# Binder contacts on an Acidithiobacillus Smr domain

## The target and its site

The target was an Smr domain-containing protein from Acidithiobacillus, and the sequence used may represent only one domain of it.

Target sequence: MESGDEWLYLRSGLSPALLRDLRRGRFRIQERLDLHGCTVEDARTELATFLREARQWRWTCICVIHGKGLGSPGRVPVLKRLVGGWLMRHQEVLAFAQARPEEGGSGALRVLLGWPRRR

The site was rich in arginine. It comprised a helical stretch bearing A17, L18, R20 and D21, a loop running through G25, R26, F27 and R28, the strand residues L94 and L112, and further loops carrying R58, T60, R117 and R118. The starting design was a minibinder of 75 residues.

Starting sequence: MRPFESFEEFLEYIGENAPELLEQYSEEDLRALFAFLNFAGHPDEPPYSAEDFQSHMQYAQKYGDEEDYAEFAER

Predicted starting complex, target first:
Amino acid sequence: MESGDEWLYLRSGLSPALLRDLRRGRFRIQERLDLHGCTVEDARTELATFLREARQWRWTCICVIHGKGLGSPGRVPVLKRLVGGWLMRHQEVLAFAQARPEEGGSGALRVLLGWPRRR
Amino acid sequence: MRPFESFEEFLEYIGENAPELLEQYSEEDLRALFAFLNFAGHPDEPPYSAEDFQSHMQYAQKYGDEEDYAEFAER
């Protein structure tokens, strides 16, 4: 069971309530990106492209499916660890948490995004 | 579907489930929250608590942009 050690992230300086709300499903998933089965290189490219789309449409919450790694060659949950690390490098990513069971559970992340206000 | 079909429905919900918000926030603020919830809120997960509304208000005040969700501000 990974729930107590699940991959969680909240950008420094933000309210813990945002992460709590994200975990509870209080933000609508506006689009999903499925990376399961992708090579590392393809997954990195696909994620970058998807985040550019998210900026264009100013999505607030997305779901990134990376897979659990149990059925992948090598048996290492490589994408799970790498996707989280890539997301943390993007300034627009405010938080992420394990998706709910119907969304992919431990094989997917809910990602909260924040775009600069135009004023 | 969106969490609330109209601003009146939203206000009735707040009055029943989080009445302290009616004292804390102006109608202008509550209309903005209503519009934001229709844009970004999860339509299938009532009930909302006062804490939930306050958290979404904080996000909207920092990252919300009325231009992004103006079409969802329907009264």

All structures and changes in binding described here were computed, and none was measured. Every mutation was made in the binder, and each mutant was compared with the baseline, the best design up to that point.

## Helices 3 and 4 and the connecting loop

The first mutant was F39->Y + A40->T + G41->A + S55->A. Binder F39 and A40 had packed against target T60 and made main-chain hydrogen bonds to target R28, with F39 also bonding to Q30. G41 had grazed the target loop, and S55 had hydrogen-bonded to target D21. Predicted stability was essentially unchanged, and the baseline was kept. The mutant could not be placed reliably, so its contacts were unknown.

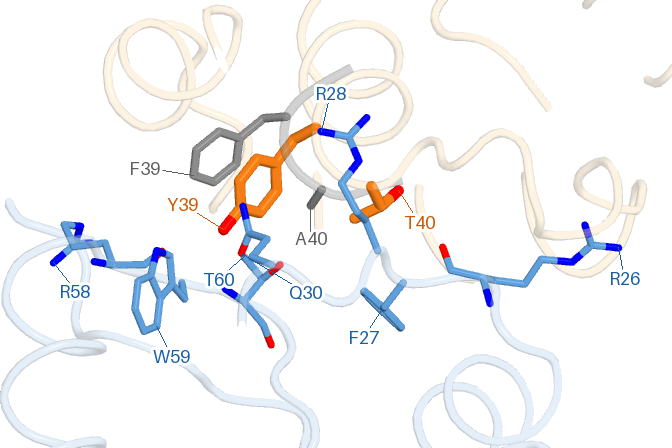
F39->Y and A40->T overlaid on the earlier pose near target R28, Q30 and T60, with old side chains gray, new ones orange and target residues blue. In every panel, a dashed line is a polar contact in that particular model; the text follows the consensus of the predictions, so the two can differ.

In H42->F + D52->E + Y59->E, H42 had bonded to the backbone of target R26, and D52 had paired with R26 while lying near the like-charged D21. Y59 had rested on target L18, F27, T60, L94 and L112. The set was predicted to destabilize the complex and gave no dependable pose. Placing a carboxylate against a largely hydrophobic patch was a plausible cause.

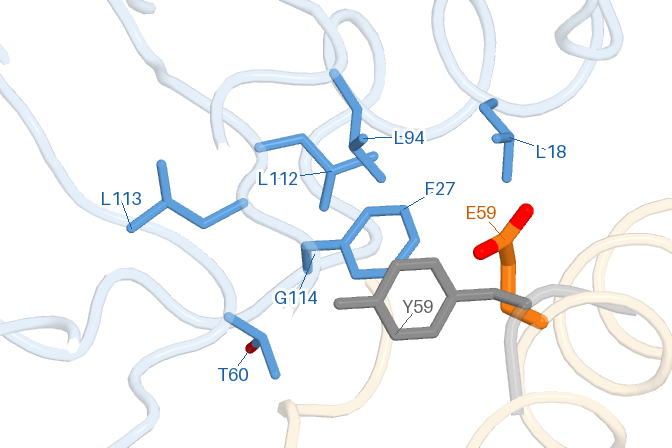
Y59->E overlaid on the earlier pose among target L18, F27, L94 and L112.

D52->N + S55->T + Y59->S altered the same tyrosine, together with the acid paired with target R26 and the serine bonded to target D21. Destabilization was again predicted, with the binding mode uncertain. Serine, like glutamate, could not replace an aromatic ring, which suggested that Y59 mattered, although it was never changed alone.

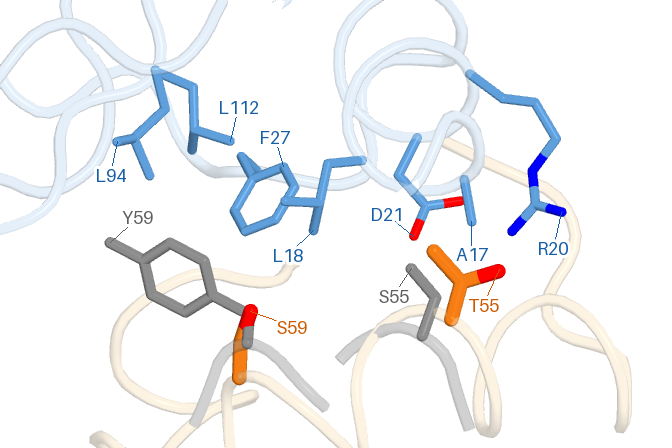
Y59->S and S55->T overlaid on the earlier pose near target L18, D21 and L94.

F36->W + A40->R + E51->Q + D68->I replaced residues that had packed on target F27 and T60, and acids that had formed salt bridges, E51 with target R20 and D68 with target R58 and R118. The prediction was a less stable complex, with no trustworthy pose. Removing acids and adding an arginine probably suited this basic surface poorly.

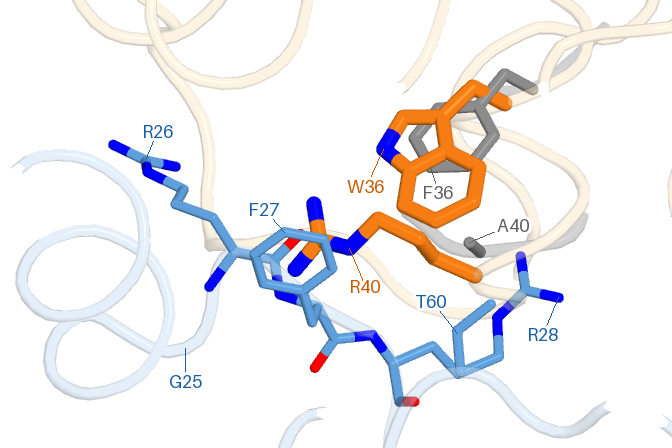
A40->R and F36->W overlaid on the earlier pose beside target F27, R28 and T60.

A40->N + G41->A + D52->S changed the alanine bonded to target R28, the glycine grazing that loop, and the aspartate between target R26 and D21. The mutant was predicted to stabilize the complex and became the baseline. N40 packed on target F27 and bonded to the R28 backbone, while A41 made no lasting contact. S52 hydrogen-bonded to target D21, and exchanging repulsion for this bond may have outweighed the lost salt bridge.

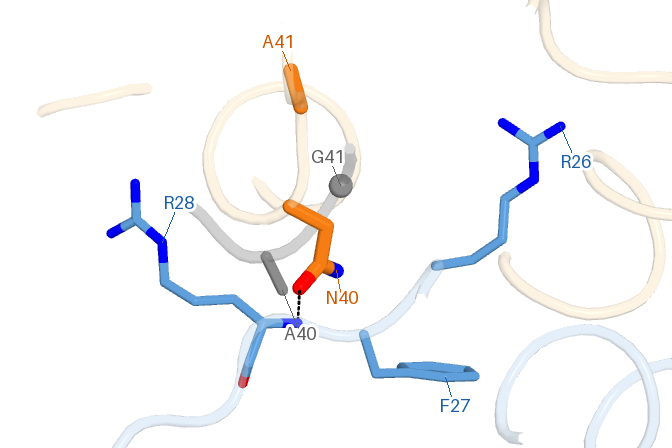
A40->N and G41->A beside target R26, F27 and R28, with the old binder overlaid on the new pose.

## The loop and its flanking helices

In this baseline, the backbone of binder P47 bonded to target R26, and binder Y69 bonded to target T60. P47->V + Y69->A was predicted to destabilize the complex, and no pose could be assigned with confidence. The proline may have held the loop in shape, though the loss of the tyrosine could also have been responsible.

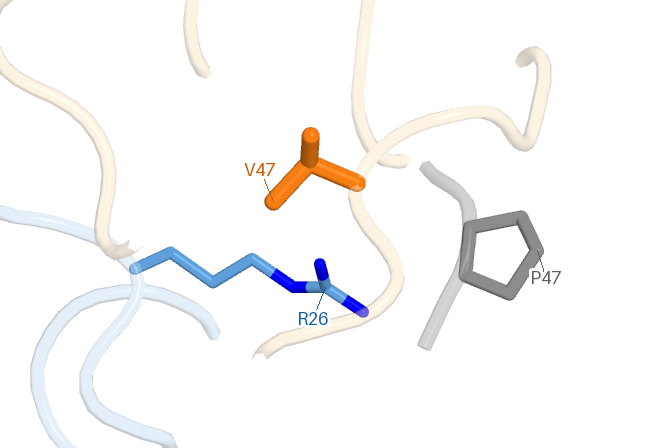
P47->V overlaid on the earlier pose next to target R26.

A32->L + H42->N changed positions that, at this stage, had no persistent contact with the target. The pair was predicted to stabilize the complex and was carried forward. L32 only brushed target R117, N42 had no steady partner, and the contacts of binder F36 and Y69 with target T60 disappeared. These contacts did not explain the gain.

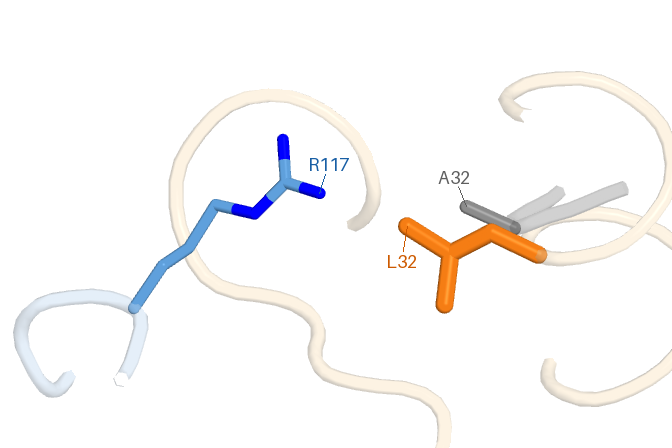
A32->L near target R117.

E45->G + S55->A + H56->R + Q61->L came next. E45 had skimmed several target arginines, and S55 had packed on target A17 and L18 while bonding to D21. H56 had lain against target D21 and F27 and bonded to the R26 backbone, and the main chain of Q61 had bonded to target R117. The prediction was stabilizing, and the mutant became the baseline.

R56 formed a salt bridge with target D21 while still packing on F27, a likely source of the gain. A55 kept the packing on A17 and L18, L61 kept the main-chain bond, and G45 grazed target G25. Binder F39, N40 and N42 also gained bonds along the target loop, so no single mutation could be credited.

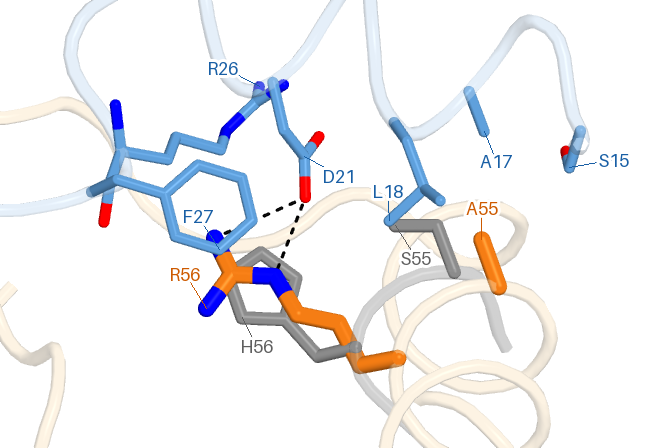
H56->R and S55->A facing target A17, L18, D21 and F27.

## Contacts around target D21, R28 and R117

R56->K + L61->W + D65->I replaced the arginine paired with target D21, the leucine whose backbone met target R117, and an aspartate bridged to target R118. A large destabilization was predicted. K56 and W61 preserved their predecessors' contacts, whereas I65 lost touch with the target. The missing salt bridge was the most visible explanation, although the bulk of tryptophan may have contributed.

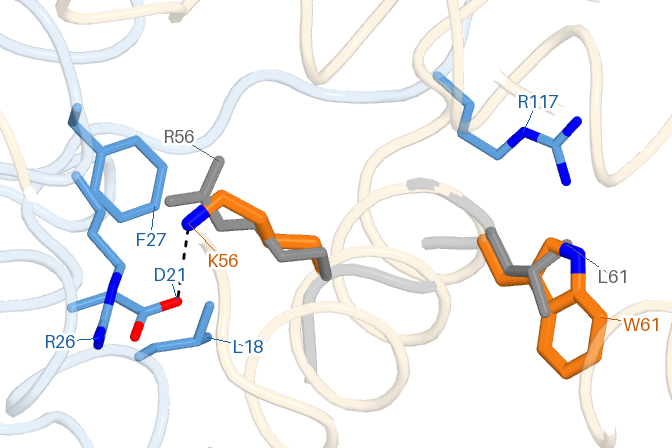
R56->K and L61->W with target D21, F27 and R117.

In P3->L + F39->Y, P3 had made no regular target contact, while F39 had packed on target Q30 and bonded through its backbone to R28. This pair was predicted to destabilize the complex severely. Y39 kept those contacts and added a hydrogen bond to Q30, L3 stayed off the interface, and binder N42 lost its packing on target R28. The contacts hardly accounted for so large a penalty, particularly as Y39 had earlier appeared in a neutral mutant.

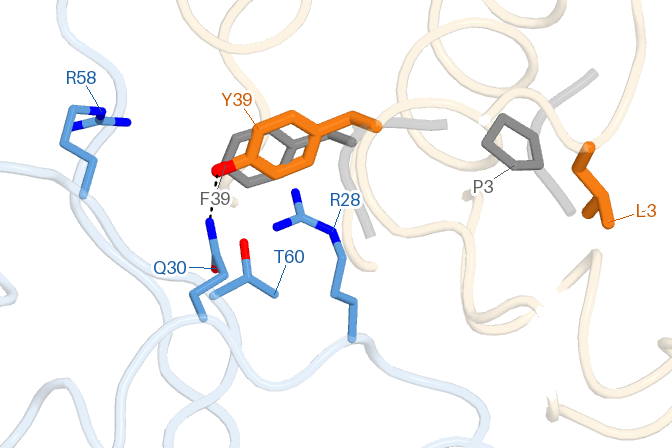
F39->Y and P3->L, shown with target R28, Q30 and T60.

A41->F + N42->D altered an alanine that skimmed target R28 and an asparagine that by now packed on R28 and bonded to the backbone of target G25. The modelled complex was much less stable. F41 still made only glancing contact. D42 gained a salt bridge with target R110, but lost the G25 bond and approached the like-charged target E103. Even on this basic surface, an added acid could apparently cost more than it returned.

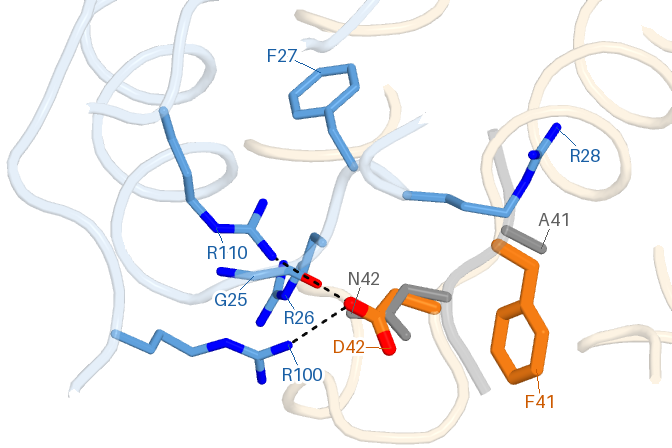
N42->D and A41->F near target G25, R28 and R110.

Before N40->G + P46->Q + L61->F, N40 had packed on target F27 and T60 and paired backbones with R28. P46 had rested on target R24 and R26, and L61 had bonded to target R117. Strong destabilization was predicted. G40 merely grazed target R26, Q46 made a main-chain bond to it, and F61 kept the R117 bond. Binder F39 and N42 also lost their hold on R28, suggesting that a more flexible binder segment had slipped along the target loop.

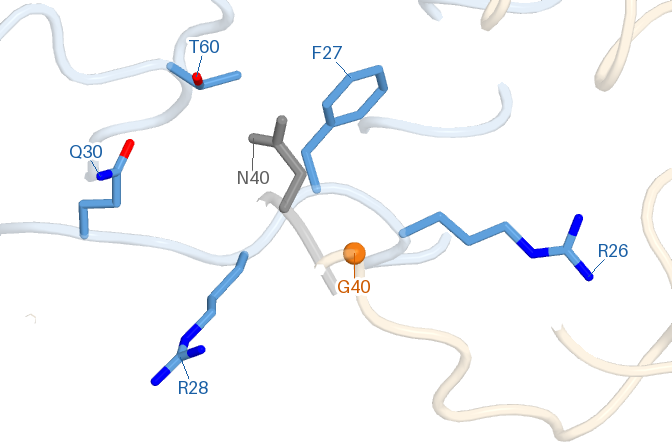
N40->G beside target F27, R28 and T60.

N42->F + R56->N + L61->W changed the residues that had engaged target G25 and R28, D21 and F27, and R117, respectively. It too was predicted to destabilize the complex. F42 packed on target R26 without the G25 bond, and W61 retained the main-chain bond. N56 hydrogen-bonded to target D21 but offered neither the charge nor the packing on F27, which probably contributed to the loss.

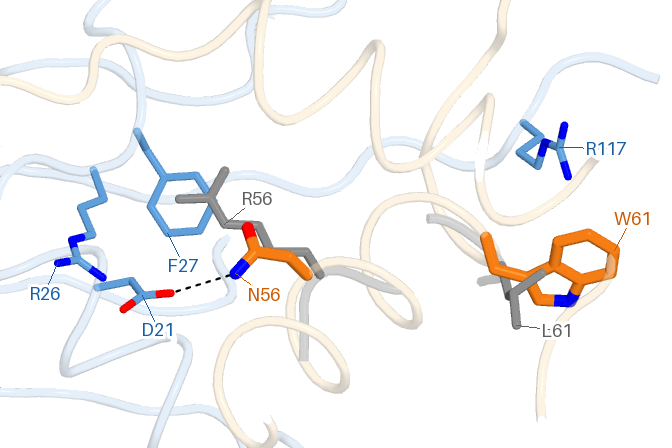
R56->N and L61->W with target D21, F27 and R117.

## Helix 4 and the interface rim

A55->S + L61->Q restored starting residues at the position packed on target A17 and L18 and the one bonded to target R117. The reversion was predicted to destabilize the complex, although the contacts stayed the same. Notably, S55 did not regain its bond to target D21. A preference for alanine against the nonpolar surface, or for leucine within the binder helix, was possible but unresolved.

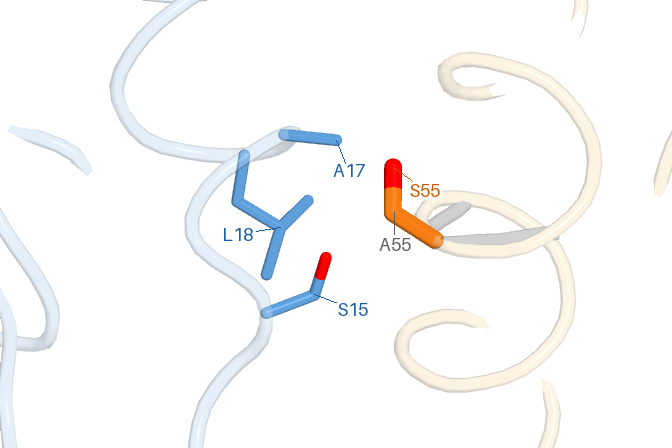
A55->S against target S15, A17 and L18.

F36->H + S49->T + K62->E involved rim residues, which had only grazed target F27 and T60, R26, and R117, respectively. Stabilization was predicted, and the mutant became the baseline. The new side chains remained peripheral, but binder P46 and Y48 gained contacts with target R26, and binder D65 formed a salt bridge with target R58. Reversing the charge at position 62 may have suited the nearby arginines.

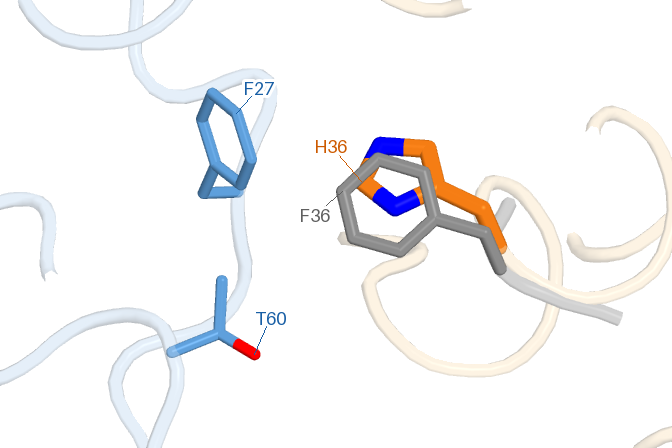
F36->H near target F27 and T60.

L32->A + S52->A + A55->G trimmed a leucine that brushed target R117, the serine bonded to target D21, and the alanine packed on target A17 and L18. The complex was predicted to be greatly destabilized. A32 made no steady contact, and A52 and G55 only skimmed the target. New contacts from binder Q58 to target L14 and S15 apparently did not compensate for the lost bond and packing, and glycine may also have weakened the helix.

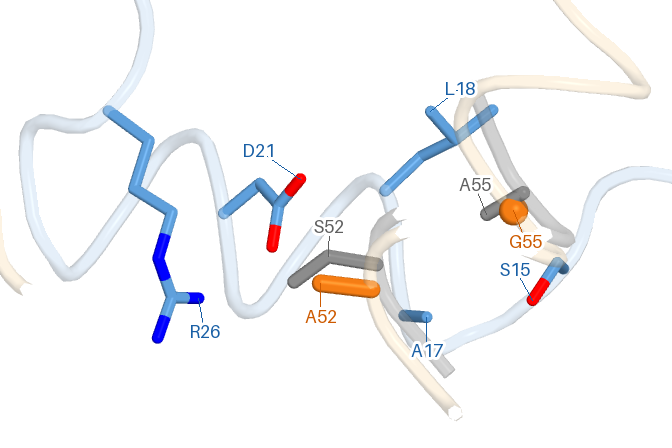
A55->G and S52->A facing target A17, L18 and D21.

## Requirements of the site

The best design overall was the baseline established by F36->H + S49->T + K62->E. It was predicted to form a far more stable complex than the starting design, with a confidently modelled interface.

Final sequence: MRPFESFEEFLEYIGENAPELLEQYSEEDLRLLFAHLNFNANPDGPPYTAESFQARMQYALEYGDEEDYAEFAER

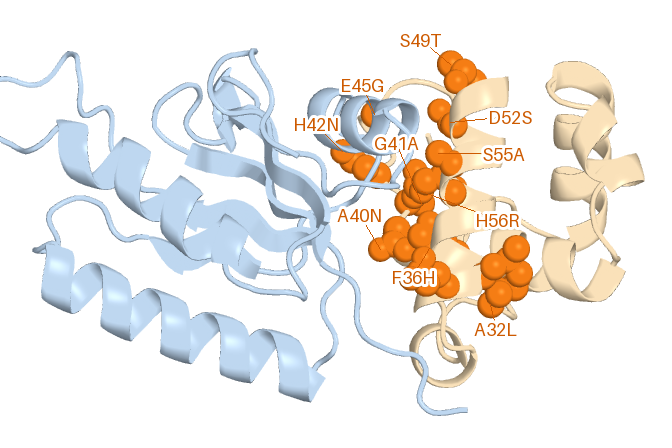
The final complex, with the target pale blue, the binder pale orange and side chains that differ from the start as orange spheres.

Because mutations were made in groups, the preferences of single positions remained inferences. On binder helix 4, the predictions favored a tyrosine at 59 against target L18, L94 and L112, flanked by Y63, and an alanine at 55 against A17 and L18. Target D21 was best met by a small hydrogen-bond donor, S52, and by R56, which also packed on target F27. Along the target loop from G25 to R28, they favored the neutral amides N40 and N42, with P46 and P47 beside target R26. Acids belonged near target arginines, with E51 at R20 and D65 and D68 at R58.

The predictions disfavored mutants that removed those acids or the ring at 59, placed glycine at 40 or 55, put aspartate at 42, or introduced an aromatic residue at 61, where the binder met target R117 through its backbone.